The starting design is a 64-residue helical minibinder for a protein from Halobacteria annotated as a monoamine oxidase. The model finds no settled position for it on the target.

Target sequence: MTGSTDDGEETDGGSTDSSYFERLNVGETHRTRGRTITGADVANFAGVSGDFNELHTDAEAMADSQFGERVAHGALVFSVMTELLTVAVARRARRARGLGVDRLRFAAPVFVGHTIHVELEVAGKEHRDHPEATGLVRYGAAAVDQNGDTVCSCELLALVR

Starting binder sequence: RSLPERLAGMPPEEALKKGVASLATQAMHSSDPEGALREAEAEPRFPEEMKRRVREVLEEMGVI

The two are predicted to dock like this:
């Protein structure tokens, strides 16, 4: 008994609709942990992507620009966003597989030292006859910075159990 | 909230800096940057200085 003080999940898992997919309601929301985008992240992403545009690499030029400092690659921000989303979904679903992303938009810059988190919402769910999953879930997702500004948005499509 | 609505709730200097950064970011990632800029230039709630700075940034970057 005492070893199951965190067994609220087991109790929920024992219900008649115990799969994560079946418990999920359209309109449910979740906020992930934050992640700070560092200069190292930007430099590493430039190296991996081959995108050495001065926007991301030349701090002195950018200090003189309307932006005021280097901007993280949009694709880096999206990559961090997908990691935050993956962890959030994987911790909740017994099994999850991302199928793709729709309507990816970059809405505002992310500067070195800024922290983003993801706010996700279940936008839709649809049963599927699939050996690995109970159905398809569409998550609306927004990466939001420390000031509450949406910097990146998309819809994640995932097969979940 | 829309960008004009969010900017309206800020001090003017902050709104100007954030507006320029956001609009330039959006246009740089648009399939039609000049169209995106024209839409921003048509928005009466954006200050003229903001519109001018966005155009300057996009021209300097070669986006337009």
């Amino acid at each position: 008994m005492t070893g199951s003080t965190d067994d609220g999940e087991e109790t929920d898992g024992g219900s008649t609709d115990s799969s994560y997919f079946e418990r999920l309601n359209v309109g449910e929301t979740h906020r992930t942990r934050g992640r700070t985008i560092t200069g190292a992240d930007v430099a590493n992403f430039a190296g991996v992507s081959g995108d050495f545009n001065e926007l991301h690499t030349d701090a002195e030029a950018m200090a003189d620009s309307q932006f005021g400092e280097r901007v993280a690659h949009g694709a880096l921000v999206f990559s961090v966003m997908t990691e935050l989303l993956t962890v959030a979904v994987a911790r909740r679903a017994r099994r999850a597989r991302g199928l793709g992303v729709d309507r990816l938009r970059f809405a505002a810059p992310v500067f070195v030292g800024h922290t983003i988190h993801v706010e996700l919402e279940v936008a839709g769910k649809e049963h599927r006859d699939h050996p690995e999953a109970t159905g398809l879930v569409r998550y609306g997702a927004a990466a939001v910075d420390q000031n509450g500004d949406t910097v990146c948005s998309c819809e994640l499509l995932a097969l979940v159990r | 909230r829309s960008l004009p609505e969010r900017l309206a709730g800020m001090p003017p200097e902050e709104a100007l800096k954030k507006g320029v950064a956001s609009l330039a970011t959006q246009a740089m990632h648009s399939s039609d940057p000049e169209g995106a800029l024209r839409e921003a230039e048509a928005e009466p709630r954006f200050p003229e200085e903001m519109k001018r700075r966005v155009r300057e940034v996009l021209e300097e970057m070669g986006v337009i």

All structures and outcomes here are computed predictions, not laboratory measurements. Each trial makes replacements in the template, the best design so far, and is compared with it. The starting design is the first template.

## Trial 1: positions 18 and 25

With Lys18Met + Thr25Arg, both in the binder's second helix, predicted affinity decreases. The pair removes one positive charge and adds another further along the helix. Neither design docks reliably, so contacts cannot explain the decline.

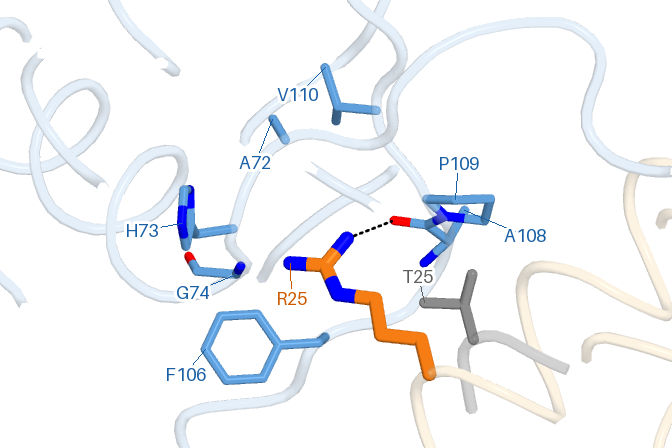
Thr25Arg near target Phe106, Ala108 and Pro109, with the old side chain gray, the new one orange and target residues blue. These views use one predicted model apiece and draw its polar contacts as dashes; a bond that most other predictions lack is treated as absent in the text.

## Trial 2: positions 18 and 53

Lys18His + Arg53Gln leaves predicted affinity about the same. Positive charges in the second and fourth helices give way to largely neutral polar groups, and the binder's placement remains uncertain. The template stays.

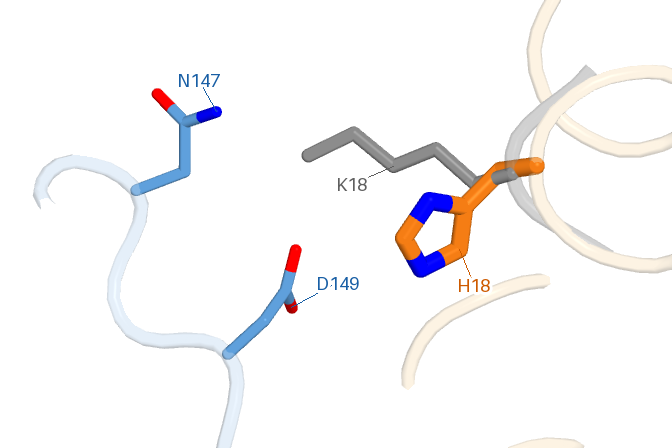
Lys18His with target Asn147 and Asp149.

## Trial 3: positions 6 and 25

The binder carrying Arg6Thr + Thr25Glu is predicted to bind worse. The first helix loses a positive charge and the second gains a negative one, but without a dependable pose the cause is unclear.

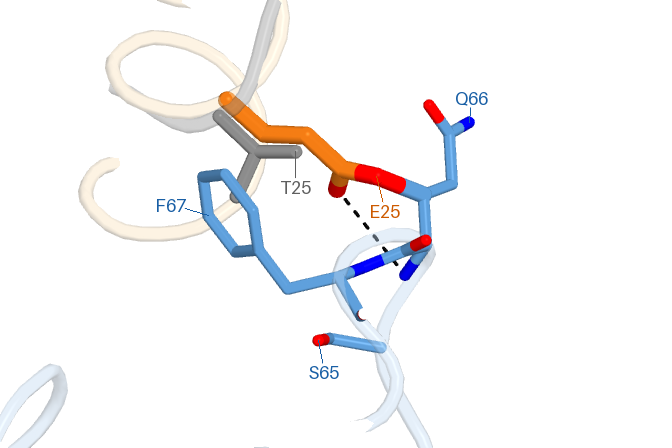
Thr25Glu near target Ser65, Gln66 and Phe67, with the old binder laid onto the new pose.

## Trial 4: positions 28 and 53

Met28Gln + Arg53Val makes the design less likely to bind, by the model. The second helix trades a hydrophobic side chain for a polar one, and the fourth trades a charge for a small hydrophobic group. There is still no trustworthy interface to interpret.

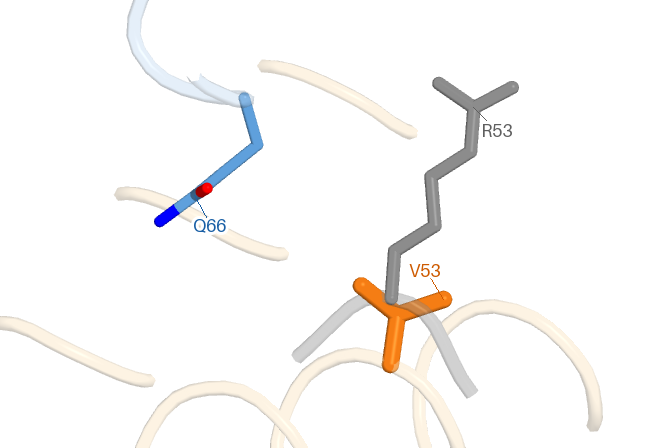
Arg53Val with target Gln66.

## Trial 5: positions 22 and 61

With Ser22Phe + Met61Phe, the modelled interface improves. The binder now has a defined pose. Its Phe22, in the second helix, lies against target Ala108, Pro109 and Asp149. Its Phe61, in the fourth, nestles among target Glu54, Leu55, Met62, Ser65 and Phe67, a partly hydrophobic patch well suited to an aromatic ring. The gain cannot be divided between the two, and both enter the template.

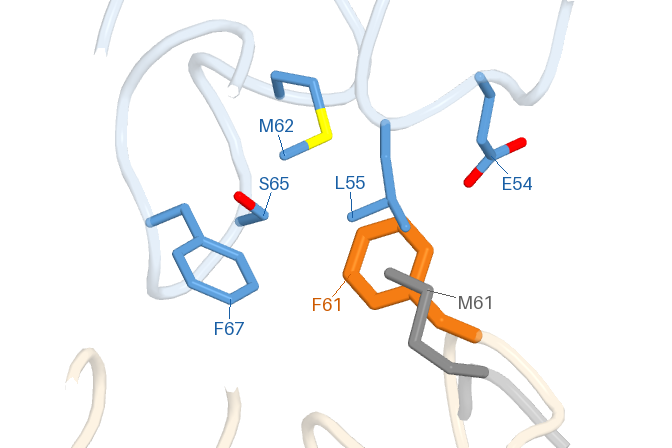
Met61Phe among target Glu54, Leu55, Met62, Ser65 and Phe67.

## Trial 6: positions 25 and 56

Predicted affinity is far lower with Thr25Ile + Glu56His. In the template, binder Thr25 rests on target Ala108 and Pro109, while binder Glu56 only grazes target Gln66. The variant no longer docks convincingly. Position 25 is the more involved in the interface, but either replacement could be responsible.

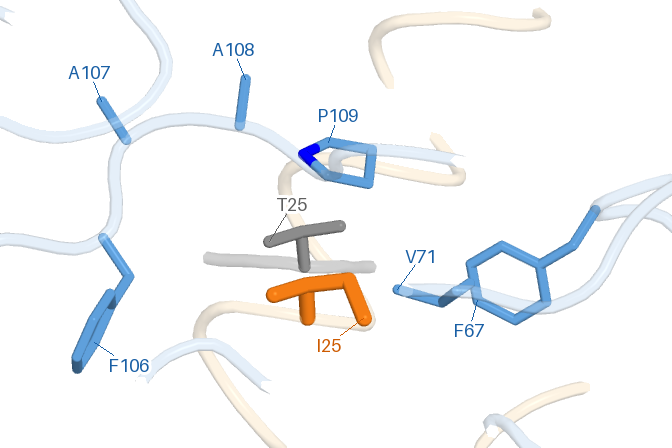
Thr25Ile near target Phe106, Ala107, Ala108 and Pro109.

## Trial 7: position 61

Phe61Lys makes the modelled interface deteriorate sharply. The ring that sat against target Leu55, Met62 and Phe67 becomes a flexible, charged chain, and the defined pose disappears. Target Glu54 is close enough to suggest a salt bridge, yet the patch appears to need hydrophobic bulk more than a complementary charge.

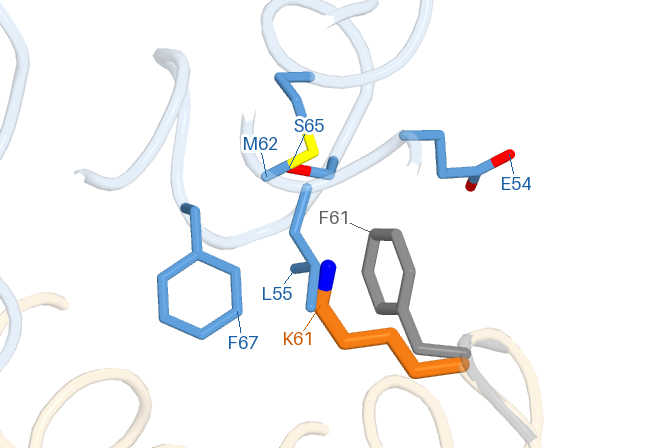
Phe61Lys near target Glu54, Leu55, Met62 and Phe67, with the variant laid onto the earlier design's pose.

## Trial 8: positions 11 and 61

With Pro11Asp + Phe61Lys, the design is predicted to bind much worse. Binder Pro11 sits in a loop and makes no lasting contact with the target. The lysine alone was enough to unsettle the pose, so this shows only that Asp11 does not rescue it.

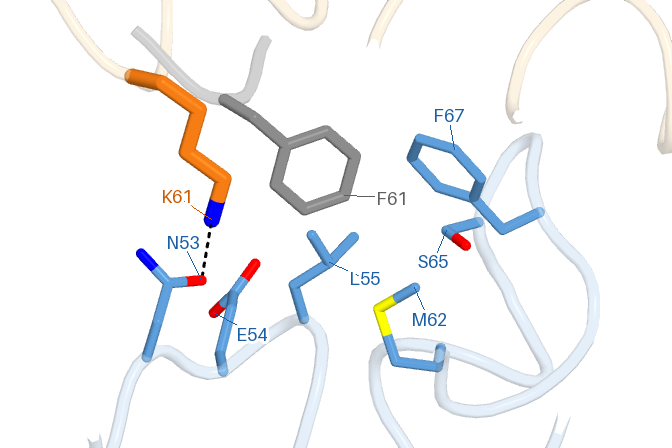
Phe61Lys with target Glu54, Leu55, Met62, Ser65 and Phe67.

## Trial 9: position 60

Glu60Arg increases predicted affinity. The binder's glutamate, in the fourth helix, lay close to the like charge of target Glu54. Arginine forms a salt bridge with that residue and a hydrogen bond to the backbone of target Ala61. Turning repulsion into attraction probably explains the gain, which comes even though binder Met28 loses contact with target Leu55. Arg60 joins the template.

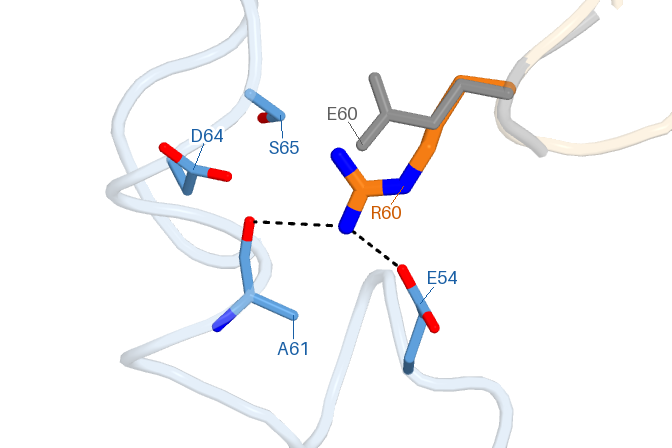
Glu60Arg with target Glu54, Ala61, Asp64 and Ser65.

## Trial 10: position 60

Predicted affinity decreases steeply with Arg60Asn. Asparagine is neutral and probably too short to replace arginine's bonds to target Glu54 and Ala61, and the binder's placement becomes uncertain. Those lost bonds are not a full explanation, since the earlier design with Glu60 held a pose without them.

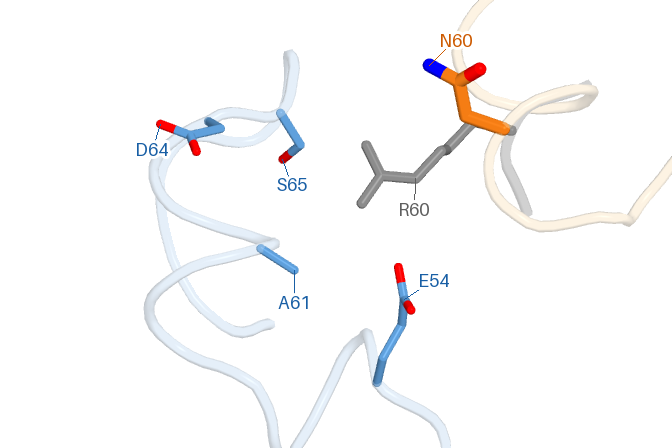
Arg60Asn with target Glu54, Ala61, Asp64 and Ser65.

## Trial 11: positions 53 and 60

Arg53Gln + Arg60Trp leaves the binder far less likely to bind, by the model. Binder Arg53 had leaned on target Gln66 and hydrogen-bonded to it, while binder Arg60 paired with target Glu54. Tryptophan offers bulk but no charge for that pairing. No reliable pose remains, and the two effects cannot be separated.

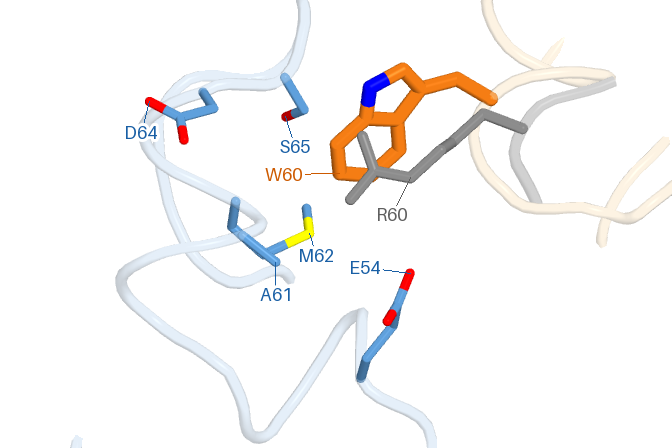
Arg60Trp near target Glu54, Ala61, Met62 and Ser65.

## Trial 12: positions 60 and 61

With Arg60Glu + Phe61Gln, the modelled interface deteriorates. The binder stays docked, but its Glu60 finds no steady partner, and its Gln61 keeps only target Leu55 from the patch the ring covered. Binder Met28 also loses target Phe67. Both the missing salt bridge and the thinner hydrophobic contact plausibly contribute.

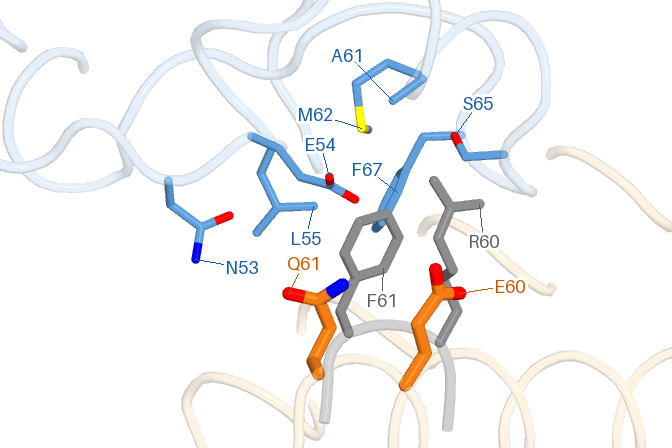
Arg60Glu + Phe61Gln with target Glu54, Leu55, Ala61, Met62 and Phe67.

## Trial 13: position 21

The design with Ala21Arg is predicted to bind better. The binder's alanine, in the second helix, touched target Phe67 and Pro109. Arginine keeps those contacts, reaches target Phe111 and hydrogen-bonds to the backbone of target Gln66 and Phe67. It probably suits the site because its long stem can lie along the rings while its tip donates bonds to loop carbonyls. Arg21 is carried forward.

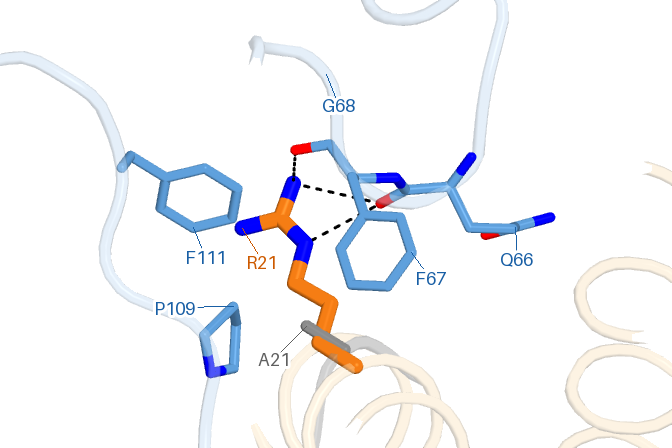
Ala21Arg with target Gln66, Phe67, Pro109 and Phe111.

## Trial 14: position 29

His29Ile lowers predicted affinity greatly. The histidine, in the binder's second helix, sat against target Phe106, and with isoleucine the model cannot place the binder with confidence. A flat, partly polar ring may fit here in a way that a branched aliphatic chain cannot.

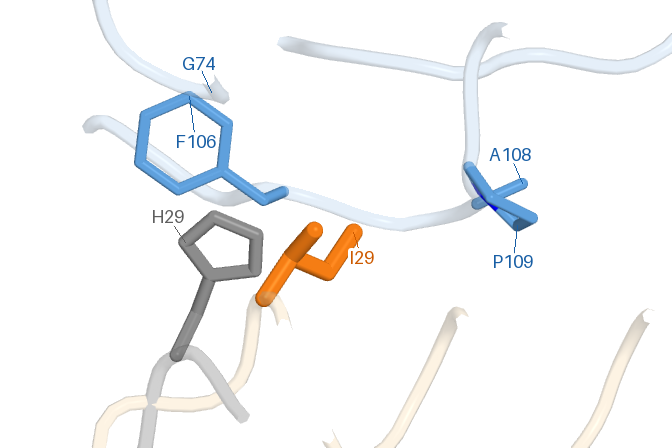
His29Ile near target Gly74, Phe106, Ala108 and Pro109.

## Trial 15: positions 26 and 60

With Gln26Phe + Arg60Phe, the design is predicted to bind far worse. Binder Gln26 touched target Ala107 and hydrogen-bonded to its backbone. In this template, binder Arg60 bonds to the backbone of target Ala61 and Asp64 and rests on target Ser65. Phenylalanine side chains can make none of these hydrogen bonds, which may be why the pose is lost, though neither replacement is isolated.

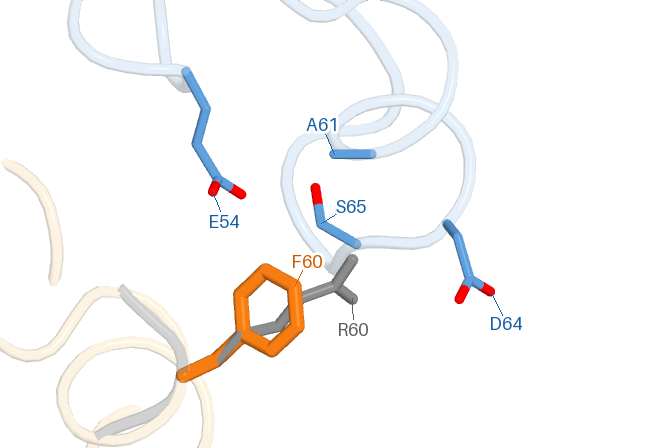
Arg60Phe near target Glu54, Ala61, Asp64 and Ser65, with the variant laid onto the earlier design's pose.

## Trial 16: position 60

The modelled interface deteriorates severely with Arg60Pro. Proline gives up the bonds to target Ala61 and Asp64, only brushes target Glu54, and may distort the binder's fourth helix. The second helix is affected too: binder Val20 leaves target Gln66, and binder Arg21 loses its hydrogen bonds to the target backbone. New contacts from binder Phe22 to target Ala107, and from binder Thr25 to target Phe106 and Ala107, do not compensate.

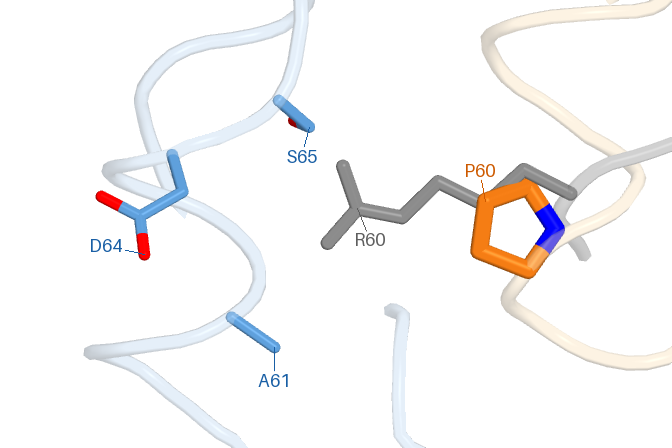
Arg60Pro with target Ala61, Asp64 and Ser65.

## Trial 17: positions 22 and 25

Predicted affinity is higher with Phe22Asn + Thr25Tyr. Binder Asn22 keeps only target Ala108 of the phenylalanine's partners, and binder Arg21 loses target Pro109. Binder Tyr25, however, extends beyond threonine's contacts with target Ala108 and Pro109 to reach target Val71, Phe106 and Ala107. The ring may cover this nonpolar surface better from position 25 than from 22, though the replacements were not tried separately. Both are kept.

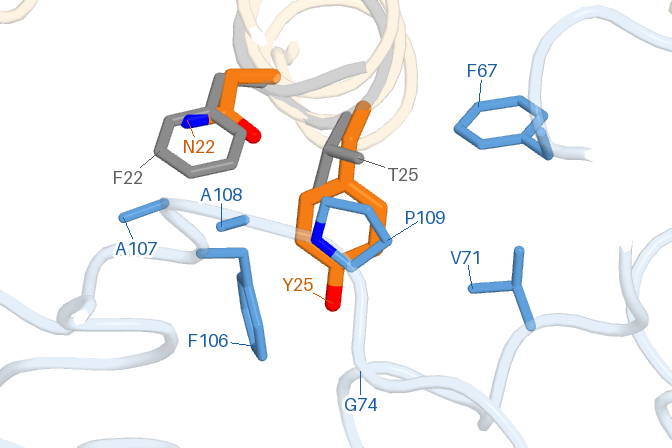
Phe22Asn + Thr25Tyr with target Val71, Phe106, Ala107, Ala108 and Pro109.

## What the target wants

The best design comes from trial 17 and differs from the start by Ala21Arg + Ser22Asn + Thr25Tyr + Glu60Arg + Met61Phe. It is predicted to bind far better than the starting design, with a confidently modelled interface.

Final binder sequence: RSLPERLAGMPPEEALKKGVRNLAYQAMHSSDPEGALREAEAEPRFPEEMKRRVREVLERFGVI

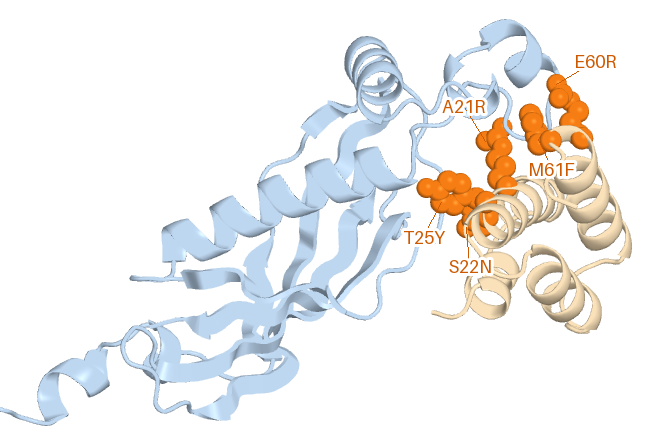
The final complex, with the target pale blue, the binder pale orange and side chains that differ from the start as orange spheres.

The binder's second and fourth helices carry the interface. On the fourth, the predictions favor an aromatic ring at position 61, against target Leu55, Met62 and Phe67. Beside it they favor arginine at 60, which in the final design pairs with target Glu54 and bonds to the backbone of target Ala61.

On the second helix, they favor arginine at 21, reaching the backbone of target Gln66 and Phe67, and histidine at 29, against target Phe106. Tyrosine at 25, spread over target Val71 and the loop from Phe106 to Pro109, is favored in combination with the smaller asparagine at 22.

Other contacts appear in the final model but were never tested alone. Binder Lys18 forms a salt bridge with target Asp149, binder Gln26 bonds to the backbone of target Ala107, and binder Met28 lies on target Leu55 and Phe67. Binder Val20, Arg53 and Val57 gather around target Gln66.

The predictions argue against lysine at binder position 61, isoleucine at 29, and glutamate, asparagine or proline at 60. Aromatic residues at 60 and glutamine at 61 also fared poorly, though only in paired replacements. Overall, the model favors rings on the target's nonpolar patches and long hydrogen-bond donors where its backbone or an acidic side chain is exposed.